The starting design is a 79-residue helical minibinder directed at the ATP synthase epsilon chain of Anaplasma platys. All structures here are computed rather than measured, as is every verdict on whether a change strengthens or weakens binding.

Target sequence: MECLAVEFVSPCKKADYPSVRSLTARTVRGEFTVMARHEKSVMSLLPGFIVLKKEDGGEVMVLASGVTLTIKDNMCCVISEVFVLPEESSQEELRRFRDEVAKLTSSGGVIGELSRTDLRFIDMVLAK

Starting binder: DAAARLERFVARYGADKVVEGLKEYKDEFEDFFGAERFERLVDEAIRRAEAGEEPPPLDEAEEALIFAAIIVAEAKERR

In silico complex, binder last:
Amino acid sequence: MECLAVEFVSPCKKADYPSVRSLTARTVRGEFTVMARHEKSVMSLLPGFIVLKKEDGGEVMVLASGVTLTIKDNMCCVISEVFVLPEESSQEELRRFRDEVAKLTSSGGVIGELSRTDLRFIDMVLAK
Amino acid sequence: DAAARLERFVARYGADKVVEGLKEYKDEFEDFFGAERFERLVDEAIRRAEAGEEPPPLDEAEEALIFAAIIVAEAKERR
């Protein structure tokens, strides 16, 4: 099965995921999933979780803000002001992300619902 | 609307970073949006600057790519 390569880039760091089955993220228009052979695209993503389902069955959740996604030739570049894995980030970093996501929870429809779900996940990590 | 977003980019990152990002991402911009669009955008930007006018409007995808270009330029400087 054809896979995506996904690269996260911020001013401070990079992370590469070379064998990804799907990337799920959100724009102001809703949630979407990218798989191999997706048409060439550029879009802004909302702050929150980006979910990668790896070919081996593993799942990676990346928290990101200030995000542009580019898609070309089965390559996704996630270019962001900041991104973290929640299990590797400090309490202060998670709280900053939490505050940003919380602003979206008053939105109607799918965006509000997904943002509240993200907020609950961040809070579970913070409670440890 | 697009002009206001560009002004926020300039305020946040500075005009030099915006220009640097566009120069480094010219090929990407043309690949995603076409060389004709890039040329028209540059020509309009120059004309507006010479007339003391606000920068030309960008659509959401174009703005996103310019924002990404600024981030990538910033990342390269830290190397």
């Amino acid at each position: 099965m054809e896979c995506l390569a996904v690269e996260f880039v911020s001013p401070c760091k990079k992370a590469d995921y070379p064998s990804v089955r799907s990337l799920t993220a959100r724009t102001v228009r809703g949630e979407f999933t990218v798989m191999a052979r997706h048409e060439k695209s550029v879009m802004s993503l909302l702050p929150g979780f980006i979910v990668l389902k790896k070919e081996d069955g593993g799942e990676v959740m990346v928290l990101a803000s200030g995000v542009t996604l580019t898609i070309k030739d089965n390559m996704c570049c996630v270019i962001s002001e900041v991104f973290v894995l929640p299990e590797e980030s400090s309490q202060e970093e998670l709280r900053r992300f939490r505050d940003e996501v919380a602003k979206l929870t008053s939105s109607g429809g799918v965006i509000g619902e997904l943002s509240r779900t993200d907020l609950r996940f961040i809070d579970m990590v913070l409670a440890k | 609307d697009a002009a206001a977003r560009l002004e926020r980019f300039v305020a946040r990152y500075g005009a030099d970073k915006v220009v640097e990002g566009l120069k480094e991402y010219k090929d990407e911009f043309e690949d995603f949006f076409g060389a004709e669009r890039f040329e028209r955008l540059v020509d309009e930007a120059i004309r507006r600057a010479e007339a003391g006018e606000e920068p030309p409007p960008l659509d959401e995808a174009e703005e996103a790519l310019i924002f990404a270009a600024i981030i990538v330029a910033e990342a390269k400087e830290r190397r």

The binder lies across a surface made mostly of β-strands. Its helix 4 runs from target V42, S44 and T68 past I79 to the loop at P11, while F32 and F33 of helix 2 also rest on target V42. Salt bridges join binder R12 to target E81, binder D31 to target K40 and K72, and binder E60 to target R29. Each round makes replacements in the parent, the best design up to that point.

## Round 1: F9->L and R78->N

Binder F9, in helix 1, has no lasting contact with the target, and R78, in helix 4, lies against target P11. In the model, the two replacements render the binder stickier toward the target, and both are carried forward. L9 still makes no contact, whereas N78 hydrogen-bonds to the backbone of P11. A short amide may suit this loop better than a long, flexible arginine, although neither replacement is tested alone.

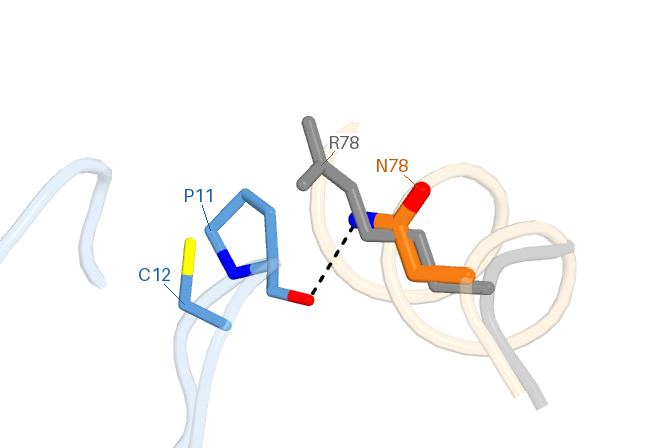
R78->N beside target P11 and C12, with the old side chain in gray, the new one in orange and target residues in blue. Only one of the repeated predictions is pictured each time, with dashes for its possible hydrogen bonds; only those that persist from model to model count as bonds in the text.

## Round 2: Y25->D and D31->V

In binder helix 2, Y25 grazes target I79, while D31 forms salt bridges with target K40 and K72 and a backbone hydrogen bond to K40. After these replacements, the binder is predicted to bind more loosely, so the parent is kept. V31 retains the backbone bond and leans on K40, but cannot pair with either lysine, and D25 loses touch with the target. The missing salt bridges are a plausible cause, though removing the tyrosine may also matter.

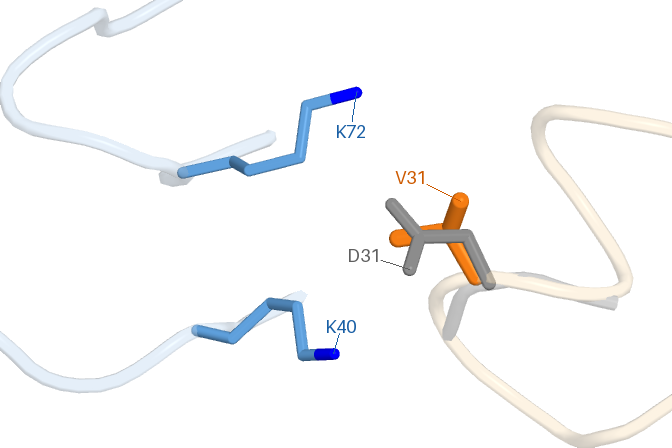
D31->V with target K40 and K72.

## Round 3: A61->V

In the parent, A61 of helix 4 only brushes target V42. The A61->V change is predicted to hurt binding and is dropped. The valine does pack against V42, but binder D31 loses its salt bridge to target K40, and binder A64 leaves the side of target T68. The added bulk probably shifts the binder at the expense of contacts elsewhere.

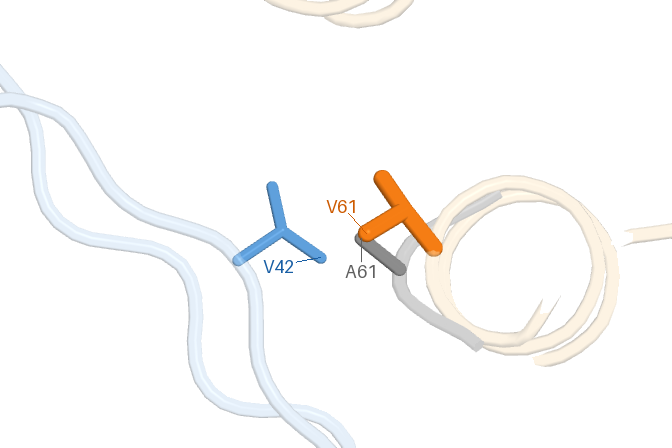
A61->V with target V42.

## Round 4: E74->K

Binder E74, in helix 4, rests against target P11. In the prediction, E74->K makes the binder stickier, and this design becomes the parent. The lysine also rests on P11, and binder A64 gains a contact with target M43. No new salt bridge appears, so the contacts give little explanation of why the reversed charge helps. The helix may simply seat a little better.

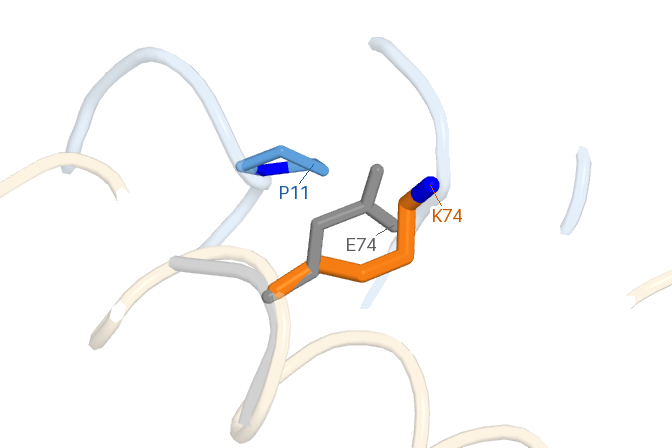
E74->K with target P11.

## Round 5: I70->V and A75->F

Both positions lie in binder helix 4, where I70 makes no persistent target contact and A75 touches target P11. With the two replacements, the binder is expected to bind more loosely, and neither is retained. V70 stays out of the interface, while F75 spreads over target V9, S10, P11, K13 and K14. Farther back, binder A64 loses target M43 and S44, which suggests that the ring levers the helix away from the strands.

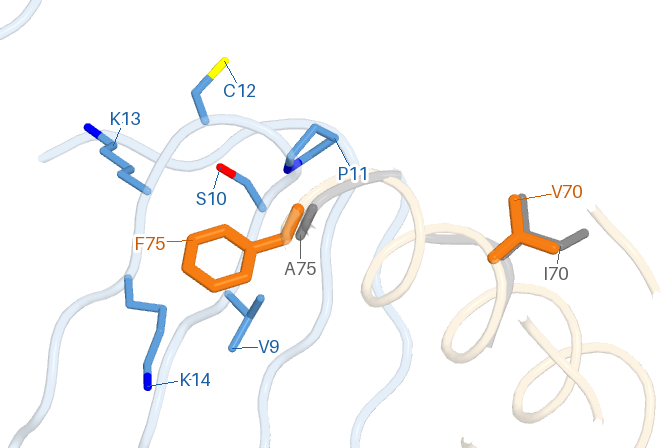
A75->F and I70->V, with target residues V9 through K14.

## Round 6: A64->G and F67->R

In the middle of helix 4, A64 nestles against target M43, S44 and T68, with a backbone hydrogen bond to T68. Binder F67 covers target G66 and E81. This change is predicted to hurt binding greatly, and the parent stands. G64 keeps only the backbone bond, R67 hydrogen-bonds to target S44 and T68, and binder F33 and L65 both lose target V42. The new polar bonds apparently cannot repay the lost packing, and glycine may also destabilize the helix.

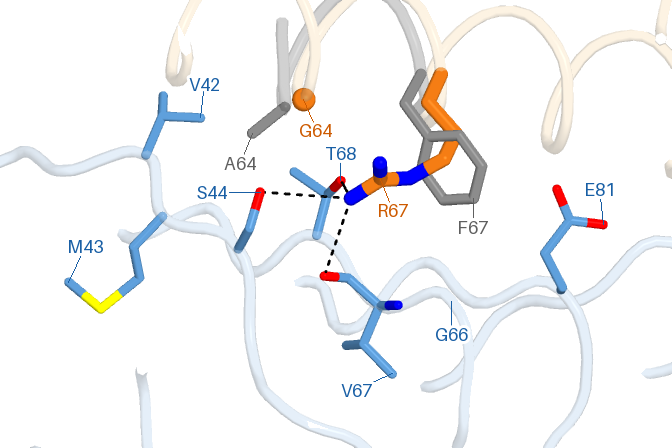
F67->R and A64->G, with target V42, M43, S44, G66, T68 and E81.

## Round 7: A75->F

Here A75, the binder alanine against target P11, is replaced alone. In the model, A75->F leaves the binder less sticky, and it is not adopted. The ring again covers target V9, S10, P11, K13 and K14, and binder R79 no longer sits near the like charge of K14, yet binder A64 again loses target M43. A wider footprint on this loop seems not to compensate for disturbing the rest of the helix.

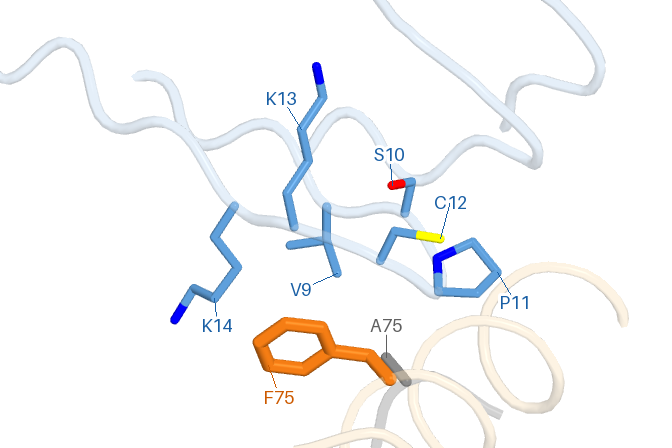
A75->F with target residues V9 through K14.

## Round 8: A61->E and A75->F

These binder alanines lie toward opposite ends of helix 4, with A61 skimming target V42 and A75 on target P11. After both replacements, the binder is predicted to bind more loosely, and the parent is unchanged. E61 still only skims V42. F75 reaches across target V9 to K14, while binder A64 loses target M43 and S44. Since the phenylalanine is unfavorable alone, the glutamate's own effect is unclear.

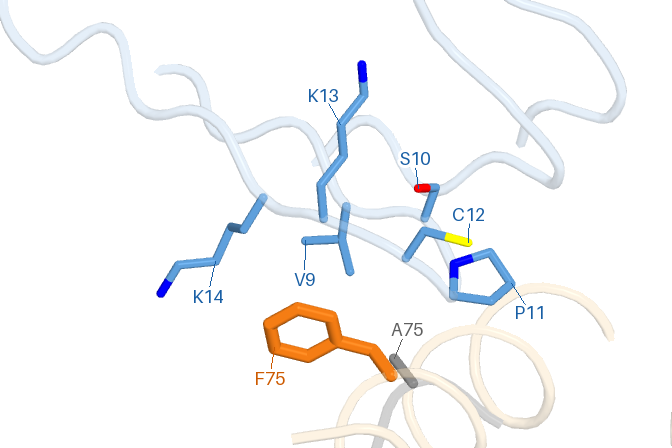
A75->F against the target stretch from V9 to K14.

## Round 9: F32->I and A68->N

Binder F32, in helix 2, packs against target K40, S41, V42 and T70, and A68, in helix 4, sits on target T68 and I79. The change is computed to hurt binding severely and is discarded. The binder can no longer be placed reliably, so no new contacts can be described. Isoleucine may underfill the space left by the ring, and asparagine may crowd a polar group into a tight nonpolar site. Either could be responsible.

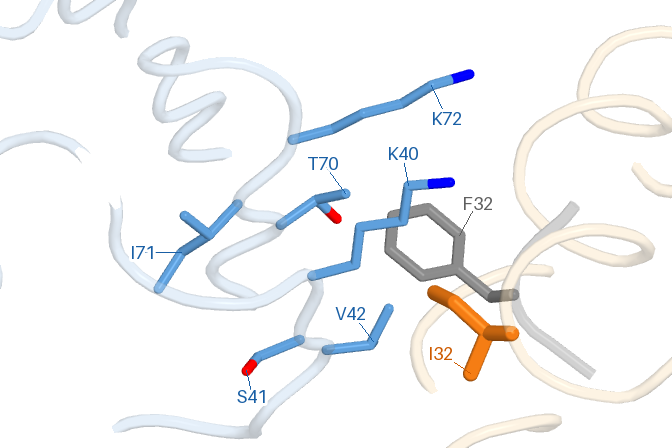
F32->I with target K40, S41, V42, T70 and K72.

## Round 10: F67->H and V72->K

In helix 4, F67 lies over target G66 and E81, and V72 touches target I79. In the prediction, these replacements render the binder less sticky, so they are set aside. H67 keeps the ring's contacts and adds a hydrogen bond to E81, and the new lysine still touches I79. However, binder R12 and Y13 lose their salt bridge and hydrogen bond to E81, and binder A64 loses target M43. Histidine may be competing for an already well-paired carboxylate, though the lysine could also account for the decline.

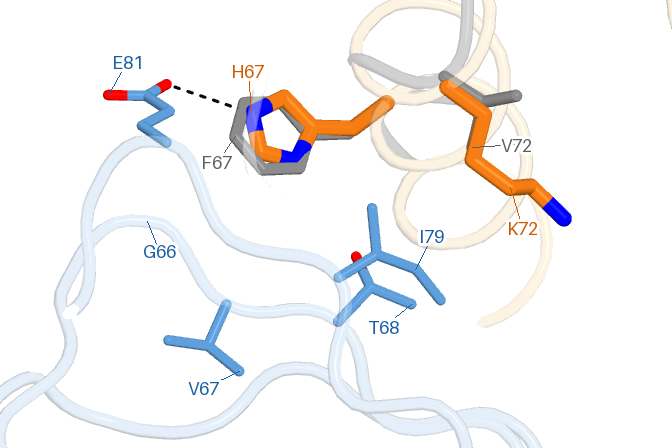
F67->H and V72->K, with target G66, T68, I79 and E81.

## Round 11: I70->V

Binder I70, in helix 4, has no regular partner on the target. After I70->V alone, the binder is expected to bind more loosely, and the isoleucine stays. Valine makes no contact either, so the interface offers no explanation. The lost methylene may help support the binder's own fold.

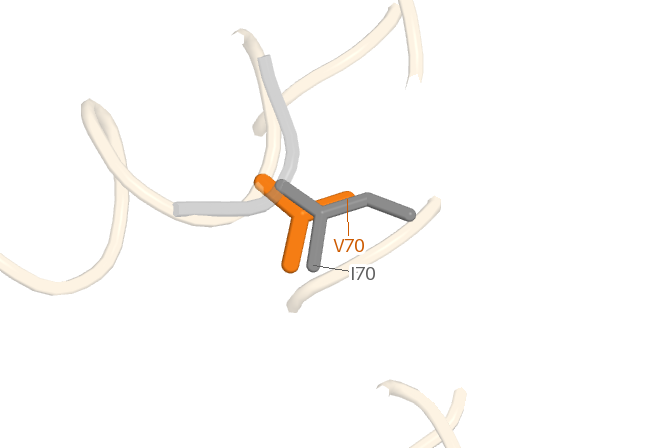
I70->V, with no target residue near enough to be drawn.

## Round 12: E60->D

Binder E60, early in helix 4, forms a salt bridge with target R29. The E60->D change hurts predicted binding and is not kept. Aspartate carries the same charge but makes no sustained contact with the target. Being one methylene shorter, it probably cannot reach the arginine.

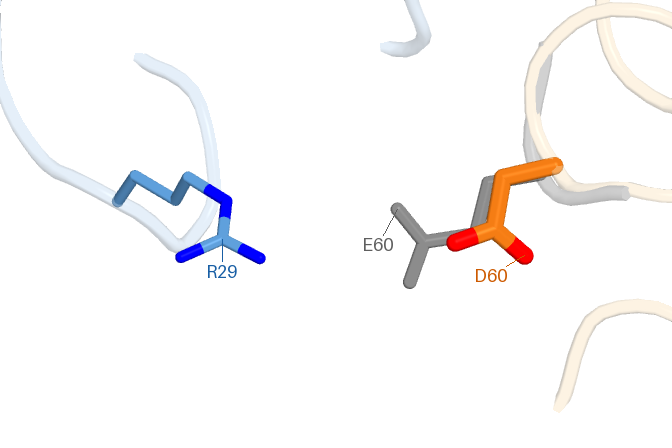
E60->D with target R29.

## Round 13: A61->E and F67->H

Binder A61 lies at the edge of target V42, and F67 rests on target G66 and E81. In the model, the pair makes the binder far less sticky, and the parent is retained. E61 hardly touches V42, while H67 keeps the packing and again hydrogen-bonds to E81. These contacts do not explain so large a loss. An unpaired charge near V42 and a more polar ring may each carry a cost.

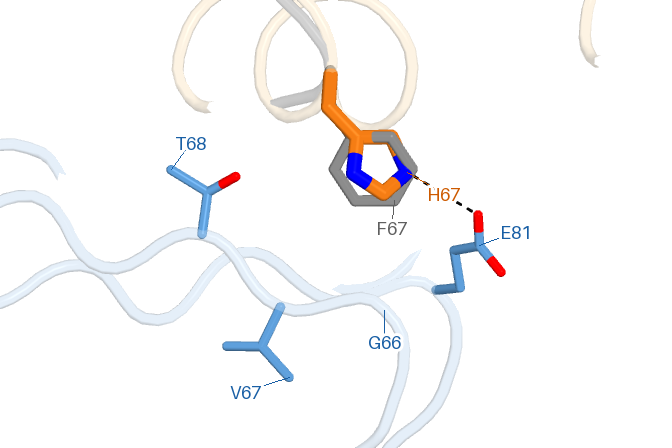
F67->H with target G66, V67, T68 and E81.

## Round 14: V72->K

Binder V72, which packs against target I79, is now replaced alone. After V72->K, the binder is expected to bind much more loosely, and the valine is kept. The lysine still meets I79 and binder F32 gains a contact with the target's own K72, but binder A64 loses target M43. A charged side chain probably fits poorly against this hydrophobic spot. Why the predicted loss is milder alongside F67->H in round 10 is unclear.

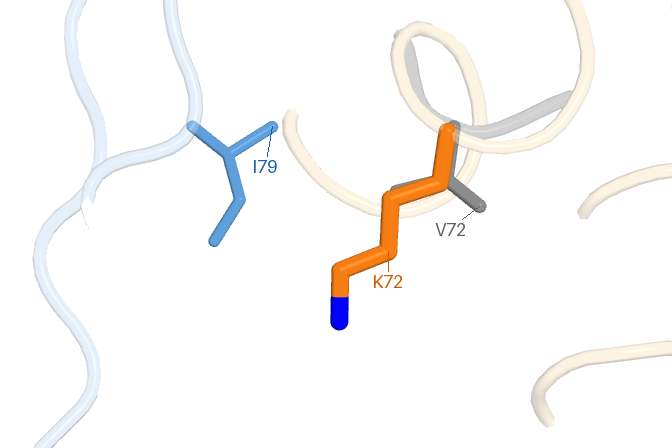
V72->K with target I79.

## Round 15: I71->R

Binder I71, in helix 4, fits among target S10, P11, I79 and E81. The I71->R change is predicted to hurt binding badly and is rejected. No dependable bound arrangement emerges. Although target E81 offers an opposite charge nearby, the site appears to need a compact hydrophobic side chain to bridge the loop and the strand.

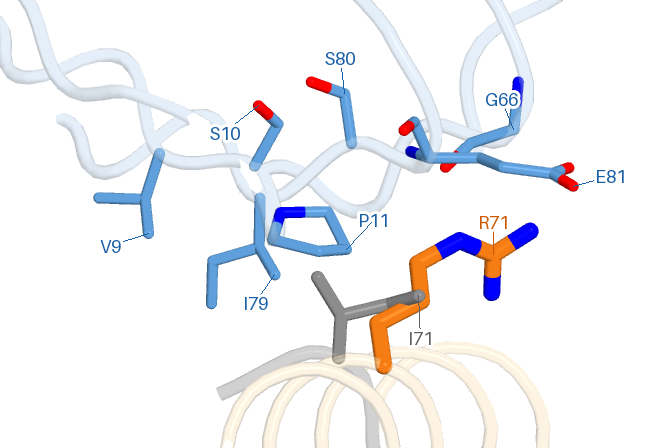
I71->R with target S10, P11, I79, S80 and E81.

## Round 16: Y25->F and E60->V

Binder Y25, in helix 2, lightly touches target I79, and E60, in helix 4, pairs with target R29. In the prediction, these replacements leave the binder much less sticky, and neither goes forward. F25 touches I79 just as lightly, V60 makes no lasting contact, and binder A64 loses target M43. As with aspartate at position 60, the broken salt bridge is a likely contributor, but the lost tyrosine hydroxyl may add to the cost.

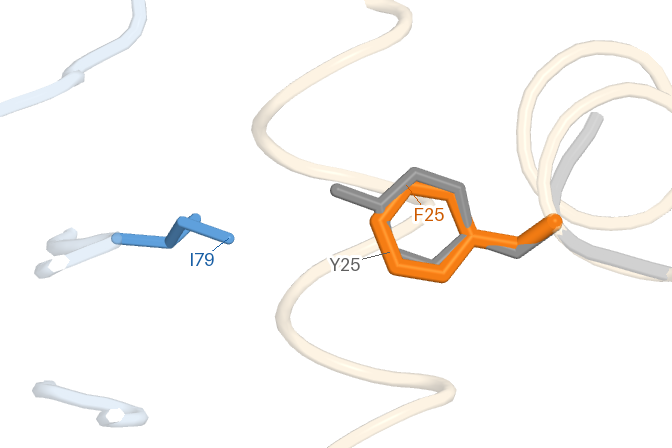
Y25->F with target I79.

## Round 17: F33->M and A64->V

Binder F33, in helix 2, rests on target V42, while A64, in helix 4, fits against target M43, S44 and T68 and bonds to T68 through the backbone. After both replacements, the binder is expected to bind far more loosely, so the parent remains. The model finds no trustworthy placement for it. Valine may be too bulky where the helix approaches the strands so closely, and methionine may be a poor substitute for the rigid ring.

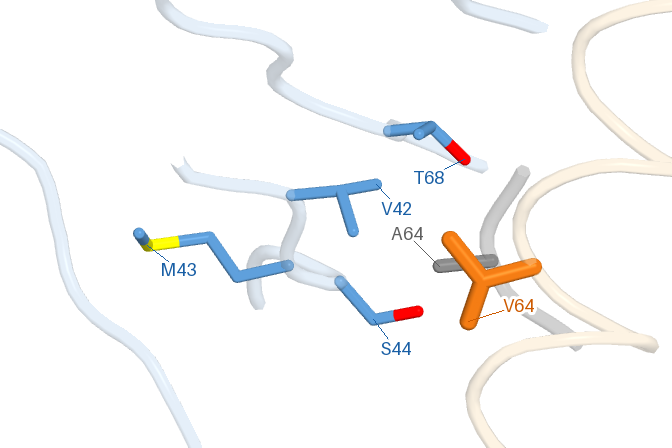
A64->V with target V42, M43, S44 and T68.

## What the predictions favor

The best design comes from round 4 and carries F9->L, E74->K and R78->N. It is predicted to bind far better than the starting design, with a confidently modelled interface.

Final binder: DAAARLERLVARYGADKVVEGLKEYKDEFEDFFGAERFERLVDEAIRRAEAGEEPPPLDEAEEALIFAAIIVAKAKENR

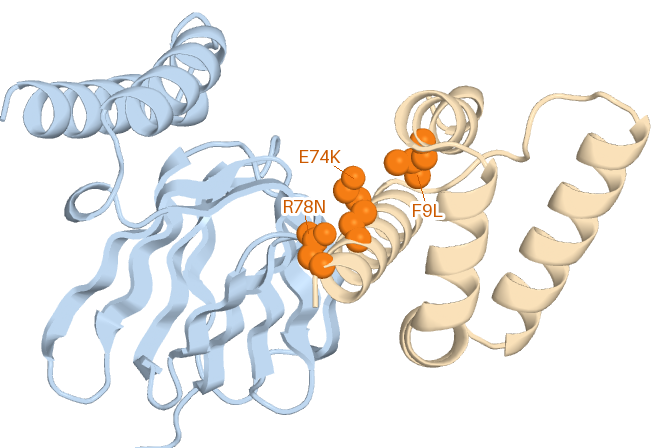
The final complex, with the target in pale blue, the binder in pale orange and the side chains that differ from the start as orange spheres.

The predictions favor a closely seated helix 4 with a nonpolar face. Binder I71 and V72 supply compact hydrophobic side chains at target I79, and alanines at 61, 64, 68 and 75 let the helix lie close. Binder F32, F33 and L65 cover target V42, and F67 covers target G66 and E81. The evidence for positions 32, 33, 64, 67 and 68 comes only from paired replacements, and L65 is untested.

Around this core, the models favor a glutamate at binder position 60, long enough to reach target R29, and the retention of binder D31 near target K40 and K72 and of binder R12 and Y13 at target E81. Beside target P11, lysine is preferred to glutamate at position 74, and an asparagine at 78, introduced together with L9, can bond to the loop's backbone. The changes to avoid are positive charges at 71 or 72, extra bulk at 61 or 75, and shortening E60 or even the noncontacting I70. Against this target, a new local contact is a poor bargain when it unsettles the existing fit.